An NTP transferase domain-containing protein from an unclassified Paenibacillus presents a chemically mixed site. A binder has to cover the nonpolar surfaces of an exposed tryptophan and nearby alanines while also satisfying a strand edge, loop backbone and charges of both signs.

Target sequence: MRAVAICLAAGAGSRMGGAKPARELAPGVSLGSAVLSELAASGVERVVAVLRPGDDGTWLPSGAGAARSDPAGCWPPLERVTCPDADQGMAHSLRCGLAAALGSSGDEPRLDAVLIALADQPFTDAALMRRLLARLAERPELDWTACAGTDGLPVPPVALRSTMFDAVWRLSGDQGARKLLRDTTFQGDALHDVPEQMLLDADTPEELERLRQAWERMHSSRSGIA

Starting design, an 80-residue minibinder: MTAAERRRAAVREFAEEHAEEMKEKAEEKFEKYPDKSEPIKLELGEIEFTDDDGNEVIVFFFADYDPDDDDFKFKYVYIN

Folding the sequences together gives this model.
């Protein structure tokens, strides 16, 4: 299955004073950089980061505008794009991300799927992302795979089969991937065994501090006690 | 030609007919954008038309700005 990852990092972060993807979890690790590292390890052939206007991208791995990975092959290509209309709603970010993921292939799509992740969910890991893609590959009748939230409803990260791309173009305003996952004309499967901790995000400084503490417990010098 | 091949050709011709309009929209939107030092993907909007088979087709237009080239690359996608 040929897939590209889309990291949606265009949220305004207004409750945190802006610049949410750049907020630090640990020295050298931000909300957005944690997610990008996991997407890079998910088996996708490329990663697209969708940024809001005004984000200088200091949280992105170093490299020229085109996606750059270590010559040792640690990362697939990483591309950044700024979406000028991101403030007008999530649909704009999704369309910008999908258009970048399709590249310059014109009207001949080369992708089987896109993997969509949010830059503010730093505990979603590569194993989860591989599970979403693998399930989509194993079940050709499915249009999407996602995680089940605490209310049982599907939440990101999500894999969308190319059969859904037309519906992405049709999104408007504040509509996001969740509207597509509620559309009964598509078949989907949500993973119900994903720990709630993996799906944590942060909208406030207090919530961010909780993520920092959780991150420290997972990655501290005492990690051998786990 | 299959119906899909006819539609693809019709959309290509339609997009070419609107190339000057899209260039103007891209330039207009780009001039209002304050930071031109980063790669930008401009949404130029959508236009609907009816193909020769009577199907409604919606074409979505984009301009990709590359600051290294200081130029636009125009793209489109379509649905029906």
């Amino acid at each position: 299955m040929r897939a590209v990852a889309i990291c949606l990092a265009a949220g305004a972060g207004s409750r945190m004073g802006g610049a949410k993807p750049a907020r630090e979890l640990a020295p050298g690790v931000s909300l957005g950089s944690a997610v990008l590292s996991e997407l890079a390890a998910s088996g996708v052939e490329r990663v697209v980061a969708v940024l809001r206007p005004g984000d200088d991208g200091t949280w992105l791995p170093s490299g020229a505008g085109a996606a750059r990975s270590d010559p040792a092959g640690c990362w697939p290509p990483l591309e950044r794009v700024t979406c000028p209309d991101a403030d007008q709603g999530m649909a704009h970010s999704l369309r910008c991300g999908l258009a970048a993921a399709l590249g310059s292939s014109g009207d001949e799509p080369r992708l089987d799927a896109v993997l969509i992740a949010l830059a503010d969910q730093p505990f979603t890991d590569a194993a989860l992302m591989r599970r979403l893609l693998a399930r989509l590959a194993e079940r050709p009748e499915l249009d999407w795979t996602a995680c089940a939230g605490t209310d049982g409803l599907p939440v990101p990260p999500v894999a969308l089969r190319s059969t859904m791309f037309d519906a992405v173009w049709r999104l408007s305003g504040d509509q996001g991937a969740r509207k597509l996952l509620r559309d009964t004309t598509f078949q989907g499967d949500a993973l119900h065994d994903v720990p709630e901790q993996m799906l944590l995000d942060a909208d406030t400084p207090e919530e961010l501090e909780r993520l920092r503490q959780a991150w420290e417990r997972m990655h501290s010098s005492r990690s051998g006690i786990a | 030609m299959t119906a899909a091949e006819r539609r693809r050709a019709a959309v290509r011709e339609f997009a070419e007919e609107h190339a000057e309009e899209m260039k103007e929209k891209a330039e207009e939107k780009f001039e209002k954008y304050p930071d031109k030092s980063e790669p930008i993907k401009l949404e130029l909007g959508e236009i609907e038309f009816t193909d020769d088979d009577g199907n409604e087709v919606i074409v979505f237009f984009f301009a990709d700005y590359d600051p290294d080239d200081d130029d636009f690359k125009f793209k489109y996608v379509y649905i029906n």

All structures and binding changes here were computed by a structure prediction model, and none was measured. Each trial mutated the baseline, the best binder up to that point.

## Trial 1: I79Y

Ile79, on the binder's third strand, lay against target Asp166, Trp169 and Arg170. With tyrosine there, the design was far less likely to bind, by the model. No reliable complex emerged, so a poor fit for the larger ring was only a possible explanation.

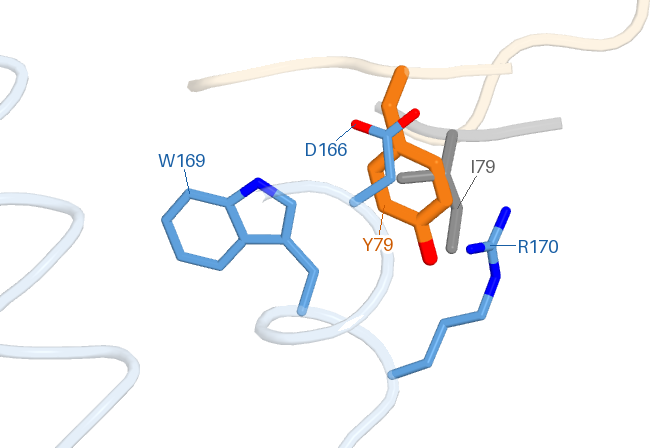
I79Y beside target Asp166, Trp169 and Arg170, with the old side chain gray, the new one orange and target residues blue. Only one of the repeated predictions is pictured each time, with dashes for its possible hydrogen bonds; the text follows the consensus of the predictions, so the two can differ.

## Trial 2: R8H and R12E

Arg8 and Arg12, in the binder's first helix, had no lasting contact with the target. Replacing both was predicted to impair binding. Neither new residue engaged the target, so the contacts did not explain the loss.

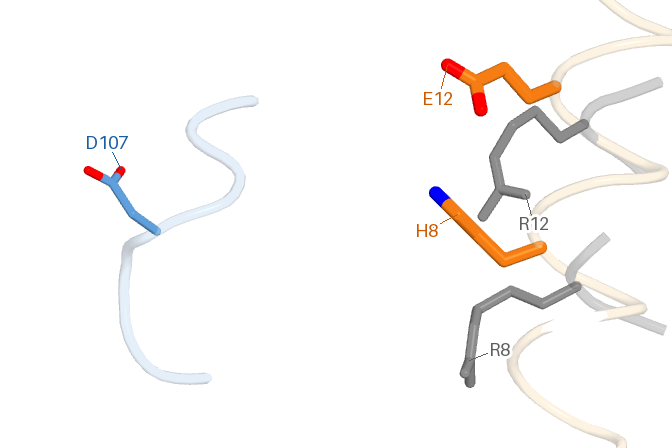
R8H and R12E, with target Asp107.

## Trial 3: I79L

Leucine, an isomer, replaced binder Ile79 against target Asp166, Trp169 and Arg170. The variant was predicted to bind much more weakly, although leucine touched the same residues. Isoleucine's exact shape may have mattered, or its beta branching, which suits a strand.

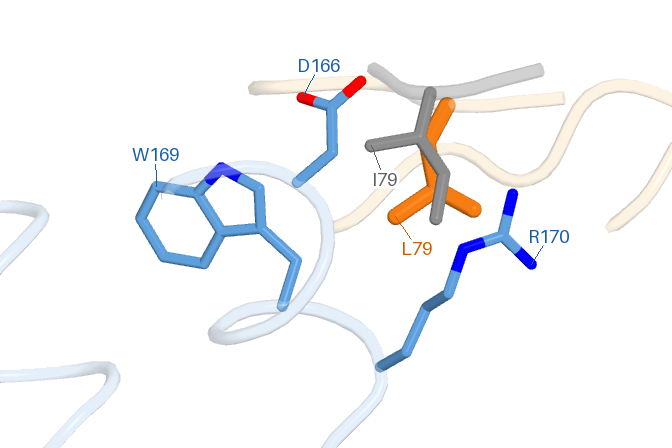
I79L against target Asp166, Trp169 and Arg170.

## Trial 4: K29N

Lys29, in the binder's first helix, formed a salt bridge with target Asp85. The mutation to asparagine was predicted to impair binding. Shorter and uncharged, Asn29 made no stable contact, and the missing ion pair was the likely cost.

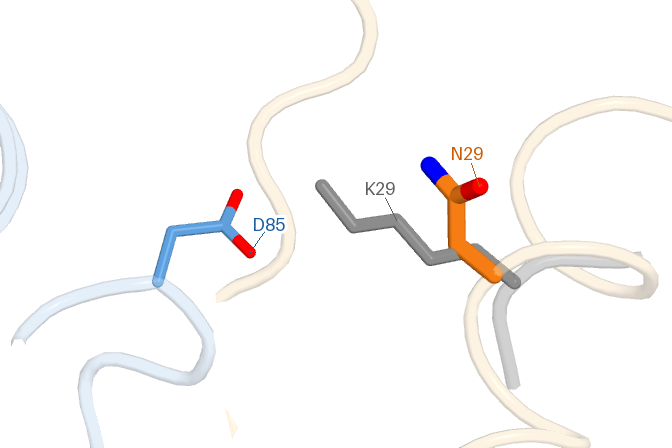
K29N near target Asp85.

## Trial 5: E43H and I79H

Glu43, on the binder's first strand, paired with target Arg95, hydrogen-bonded to His92 and touched Cys96, while sitting near the like charge of Asp85. Binder Ile79 covered the target's Trp169 patch. Histidines at both positions made binding far less likely, by the model. The complex could not be placed with confidence, and either mutation could have been responsible.

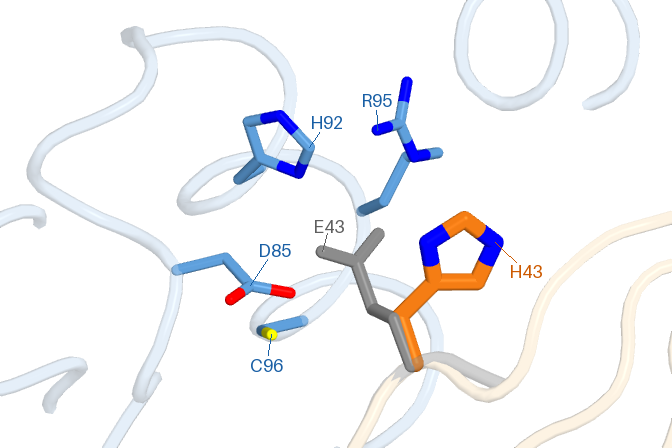
E43H overlaid on the baseline's pose, with target Asp85, His92, Arg95 and Cys96.

## Trial 6: R12E

Binder Arg12, which had no regular partner on the target, was now mutated alone. Predicted binding was essentially unchanged. Glu12 also stayed clear of the target, suggesting that the loss in trial 2 came from R8H or from the combination.

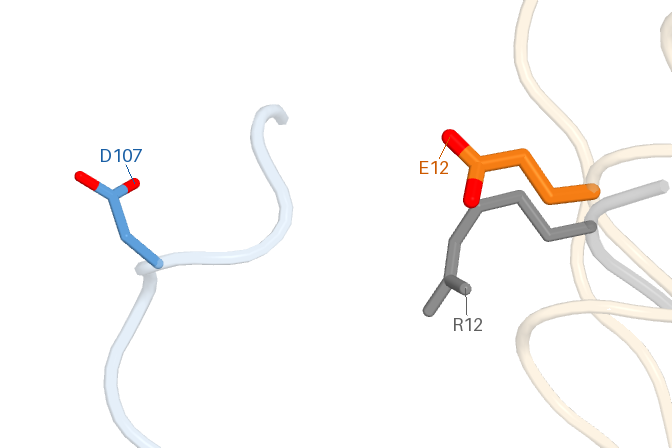
R12E, with target Asp107.

## Trial 7: P39H and I79N

Pro39, in a binder loop, made a backbone hydrogen bond with target Thr82, and binder Ile79 rested on target Asp166, Trp169 and Arg170. The double mutation was predicted to impair binding severely and left the pose uncertain. Losing proline's rigidity or isoleucine's nonpolar surface could each have contributed.

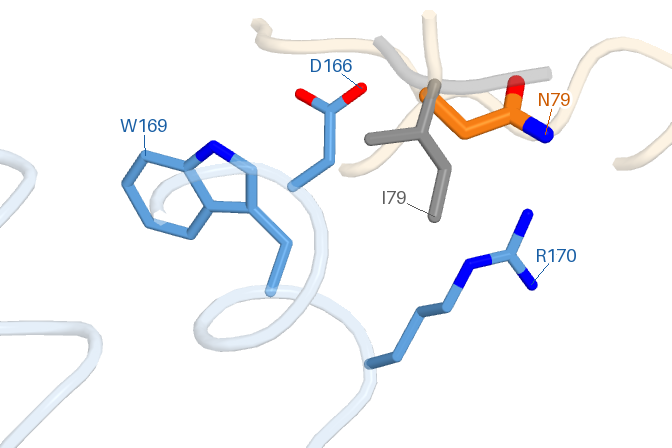
I79N overlaid on the baseline's pose, with target Asp166, Trp169 and Arg170.

## Trial 8: V77Y

Val77, on the binder's third strand, touched only target Trp169. With tyrosine, the design was predicted to bind much more tightly, and it became the baseline. Tyr77 packed against target Ala99, Leu102 and Trp169 and hydrogen-bonded to the backbone of Ala99 and Gly103. Binder Tyr76 also gained a backbone hydrogen bond to target Ser105, and binder Phe62 reached target Arg95. The ring probably filled space that valine had left open.

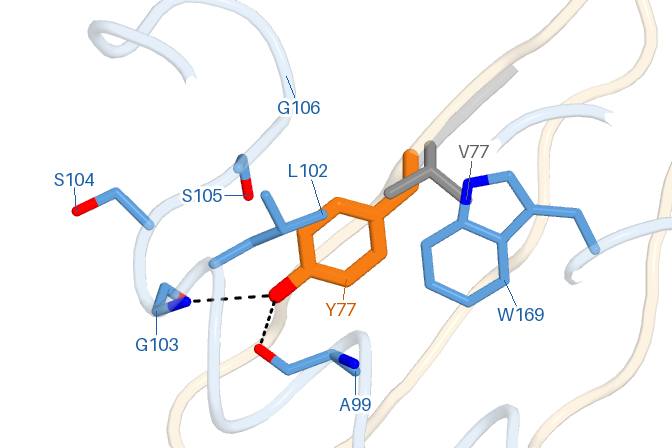
V77Y among target Ala99, Leu102, Gly103, Ser104, Ser105, Gly106 and Trp169.

## Trial 9: I58L and Y77F

Ile58, on the binder's second strand, grazed target Arg170, while binder Tyr77 combined ring packing with hydrogen bonds to the target backbone. The variant was about as likely to bind as the baseline, by the model, and was not kept. Leu58 remained peripheral, and Phe77 lost the hydrogen bonds but still covered target Ala99, Leu102 and Trp169. Unless the mutations offset each other, the ring mattered more than its hydroxyl.

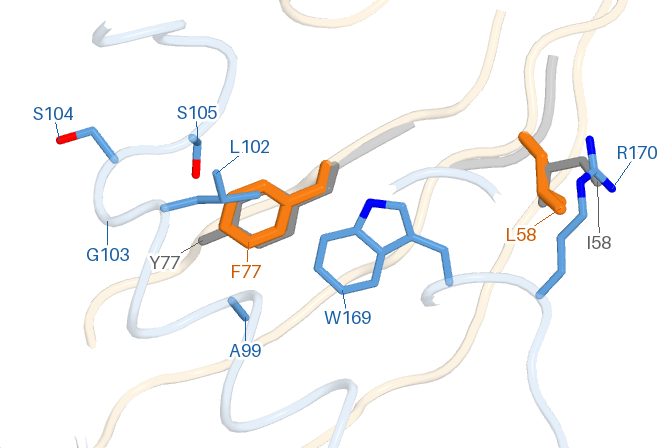
Y77F and I58L, with target Ala99, Leu102, Gly103, Ser104, Ser105, Trp169 and Arg170.

## Trial 10: I40T and F60L

Ile40, on the binder's first strand, touched target Pro84, and Phe60, on its second, touched target Trp169. Together the mutations were predicted to improve binding, and both entered the baseline. Thr40 contacted target Thr82 as well as Pro84, while Leu60 stayed on Trp169. Binder Glu46 gained a salt bridge to target Arg95 and binder Glu43 a backbone hydrogen bond to target Asp85, though contacts with target Pro53 and Cys96 were among those lost. The smaller side chains may have let the sheet settle differently, but neither could be credited alone.

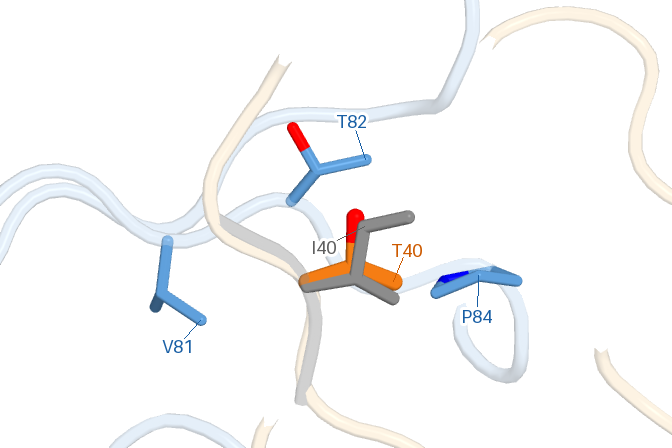
I40T beside target Val81, Thr82 and Pro84.

## Trial 11: E46L and L60H

Glu46, on the binder's first strand, paired with target Arg95, and binder Leu60 lay on target Trp169. This variant was predicted to bind far more weakly. Leu46 lost touch with the target, His60 still met Trp169, and binder Glu43 lost its hydrogen bond to target Asp85. The broken salt bridge, the more polar group against tryptophan, or both could have explained the drop.

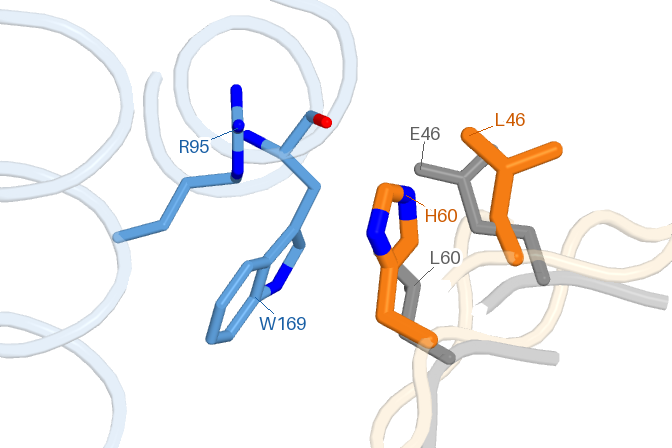
L60H and E46L, with target Arg95 and Trp169.

## Trial 12: K41V

Lys41, on the binder's first strand, packed against target Val81, Cys96, Ala99 and Ala100 and shared a backbone hydrogen bond with Thr82. Valine made no appreciable difference to predicted binding and was not adopted. It kept that bond and the Val81 and Cys96 contacts but no longer reached the alanines, while binder Lys75 picked up Ala99. Lysine's charge therefore seemed unnecessary here.

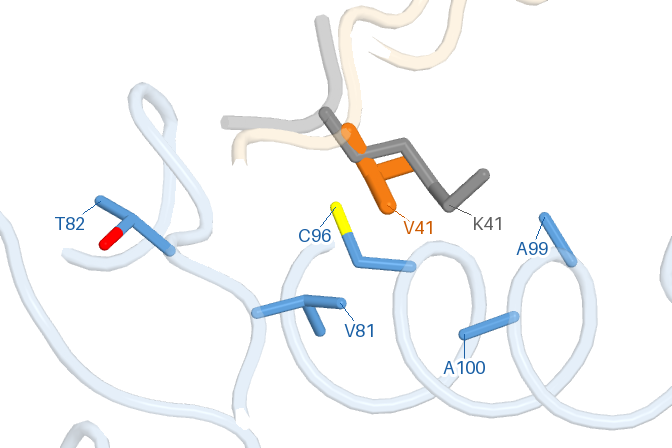
K41V with target Val81, Thr82, Cys96, Ala99 and Ala100.

## Trial 13: K75R

In the baseline, Lys75 on the binder's third strand hydrogen-bonded to the backbone of target Gly103. Arginine left the design less likely to bind, by the model. It only brushed target Gly103 and Ser105, so its broader charged tip probably fitted this loop less well.

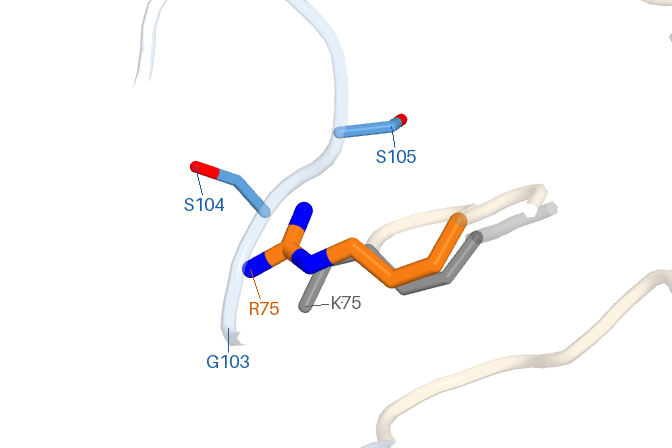
K75R near target Gly103, Ser104 and Ser105.

## Trial 14: F62Y

Phe62, on the binder's second strand, packed against target Ala99 and Trp169. Adding a hydroxyl was predicted to impair binding sharply. Tyr62 kept Ala99 but lost Trp169, and binder Glu43 lost its hydrogen bond to target His92. The polar tip may have been hard to bury, displacing the ring and its neighbors.

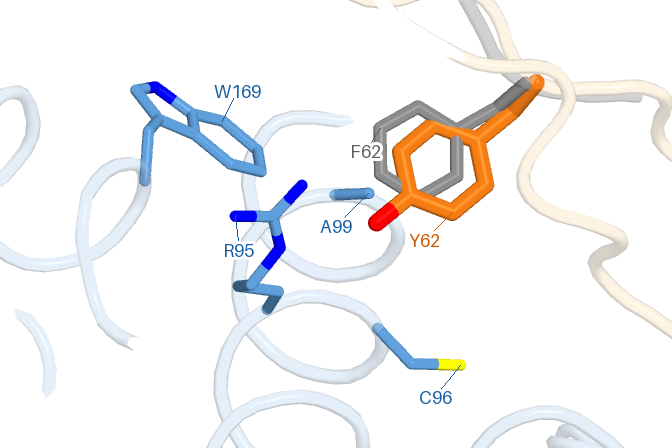
F62Y among target Arg95, Cys96, Ala99 and Trp169.

## Trial 15: D64K and I79Y

Asp64, on the binder's second strand, had no persistent target contact, and binder Ile79 still lay on target Asp166, Trp169 and Arg170. The pair was predicted to bind much more weakly. Yet Lys64 formed a salt bridge with target Glu79, and binder Tyr79 kept isoleucine's partners while adding a hydrogen bond to the Trp169 backbone. Binder Tyr76 lost its bond to target Ser105. Trial 1 made tyrosine the likelier cause, and the added contacts evidently did not compensate.

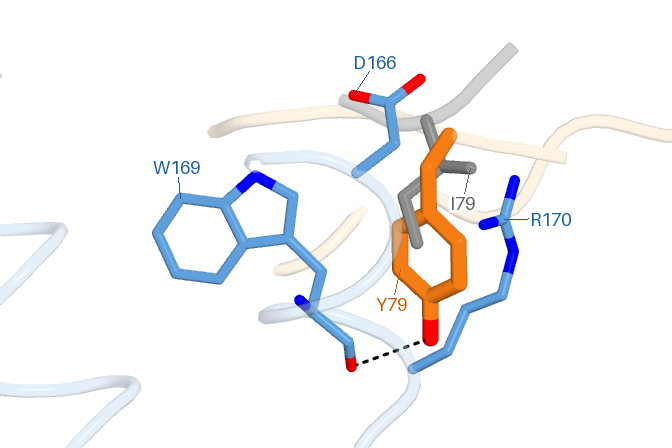
I79Y with target Asp166, Trp169 and Arg170.

## What the target wants

The best design came from trial 10 and carried V77Y, I40T and F60L. It had a confidently modelled interface and was predicted to bind far more tightly than the start.

Final sequence: MTAAERRRAAVREFAEEHAEEMKEKAEEKFEKYPDKSEPTKLELGEIEFTDDDGNEVIVLFFADYDPDDDDFKFKYYYIN

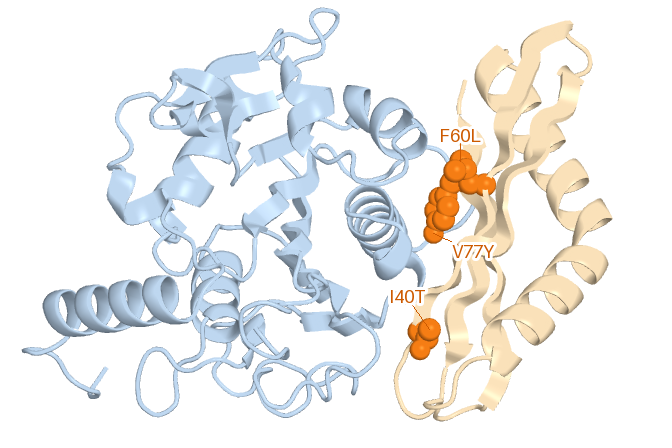
The final complex, with the target pale blue, the binder pale orange and side chains that differ from the start as orange spheres.

The predictions favored closely fitted nonpolar side chains around target Trp169: an aromatic ring at binder position 77 reaching Ala99 and Leu102, phenylalanine at 62 and isoleucine at 79. Leucine at 60 was favored together with threonine at 40, beside target Thr82 and Pro84, where binder residues 39 and 41 made backbone bonds to Thr82.

Around that core, the model favored binder Lys29 for target Asp85 and binder Lys75 for the target's Gly103 backbone. Binder Glu43 and Glu46, facing target Arg95, looked worth keeping, as did binder Arg8, which touched target Asp107 in the final complex, though none was mutated alone. Binder positions 12, 41 and probably 58 tolerated the changes tried. The predictions argued most strongly against a hydroxyl on Phe62 and against replacing Ile79, even with leucine.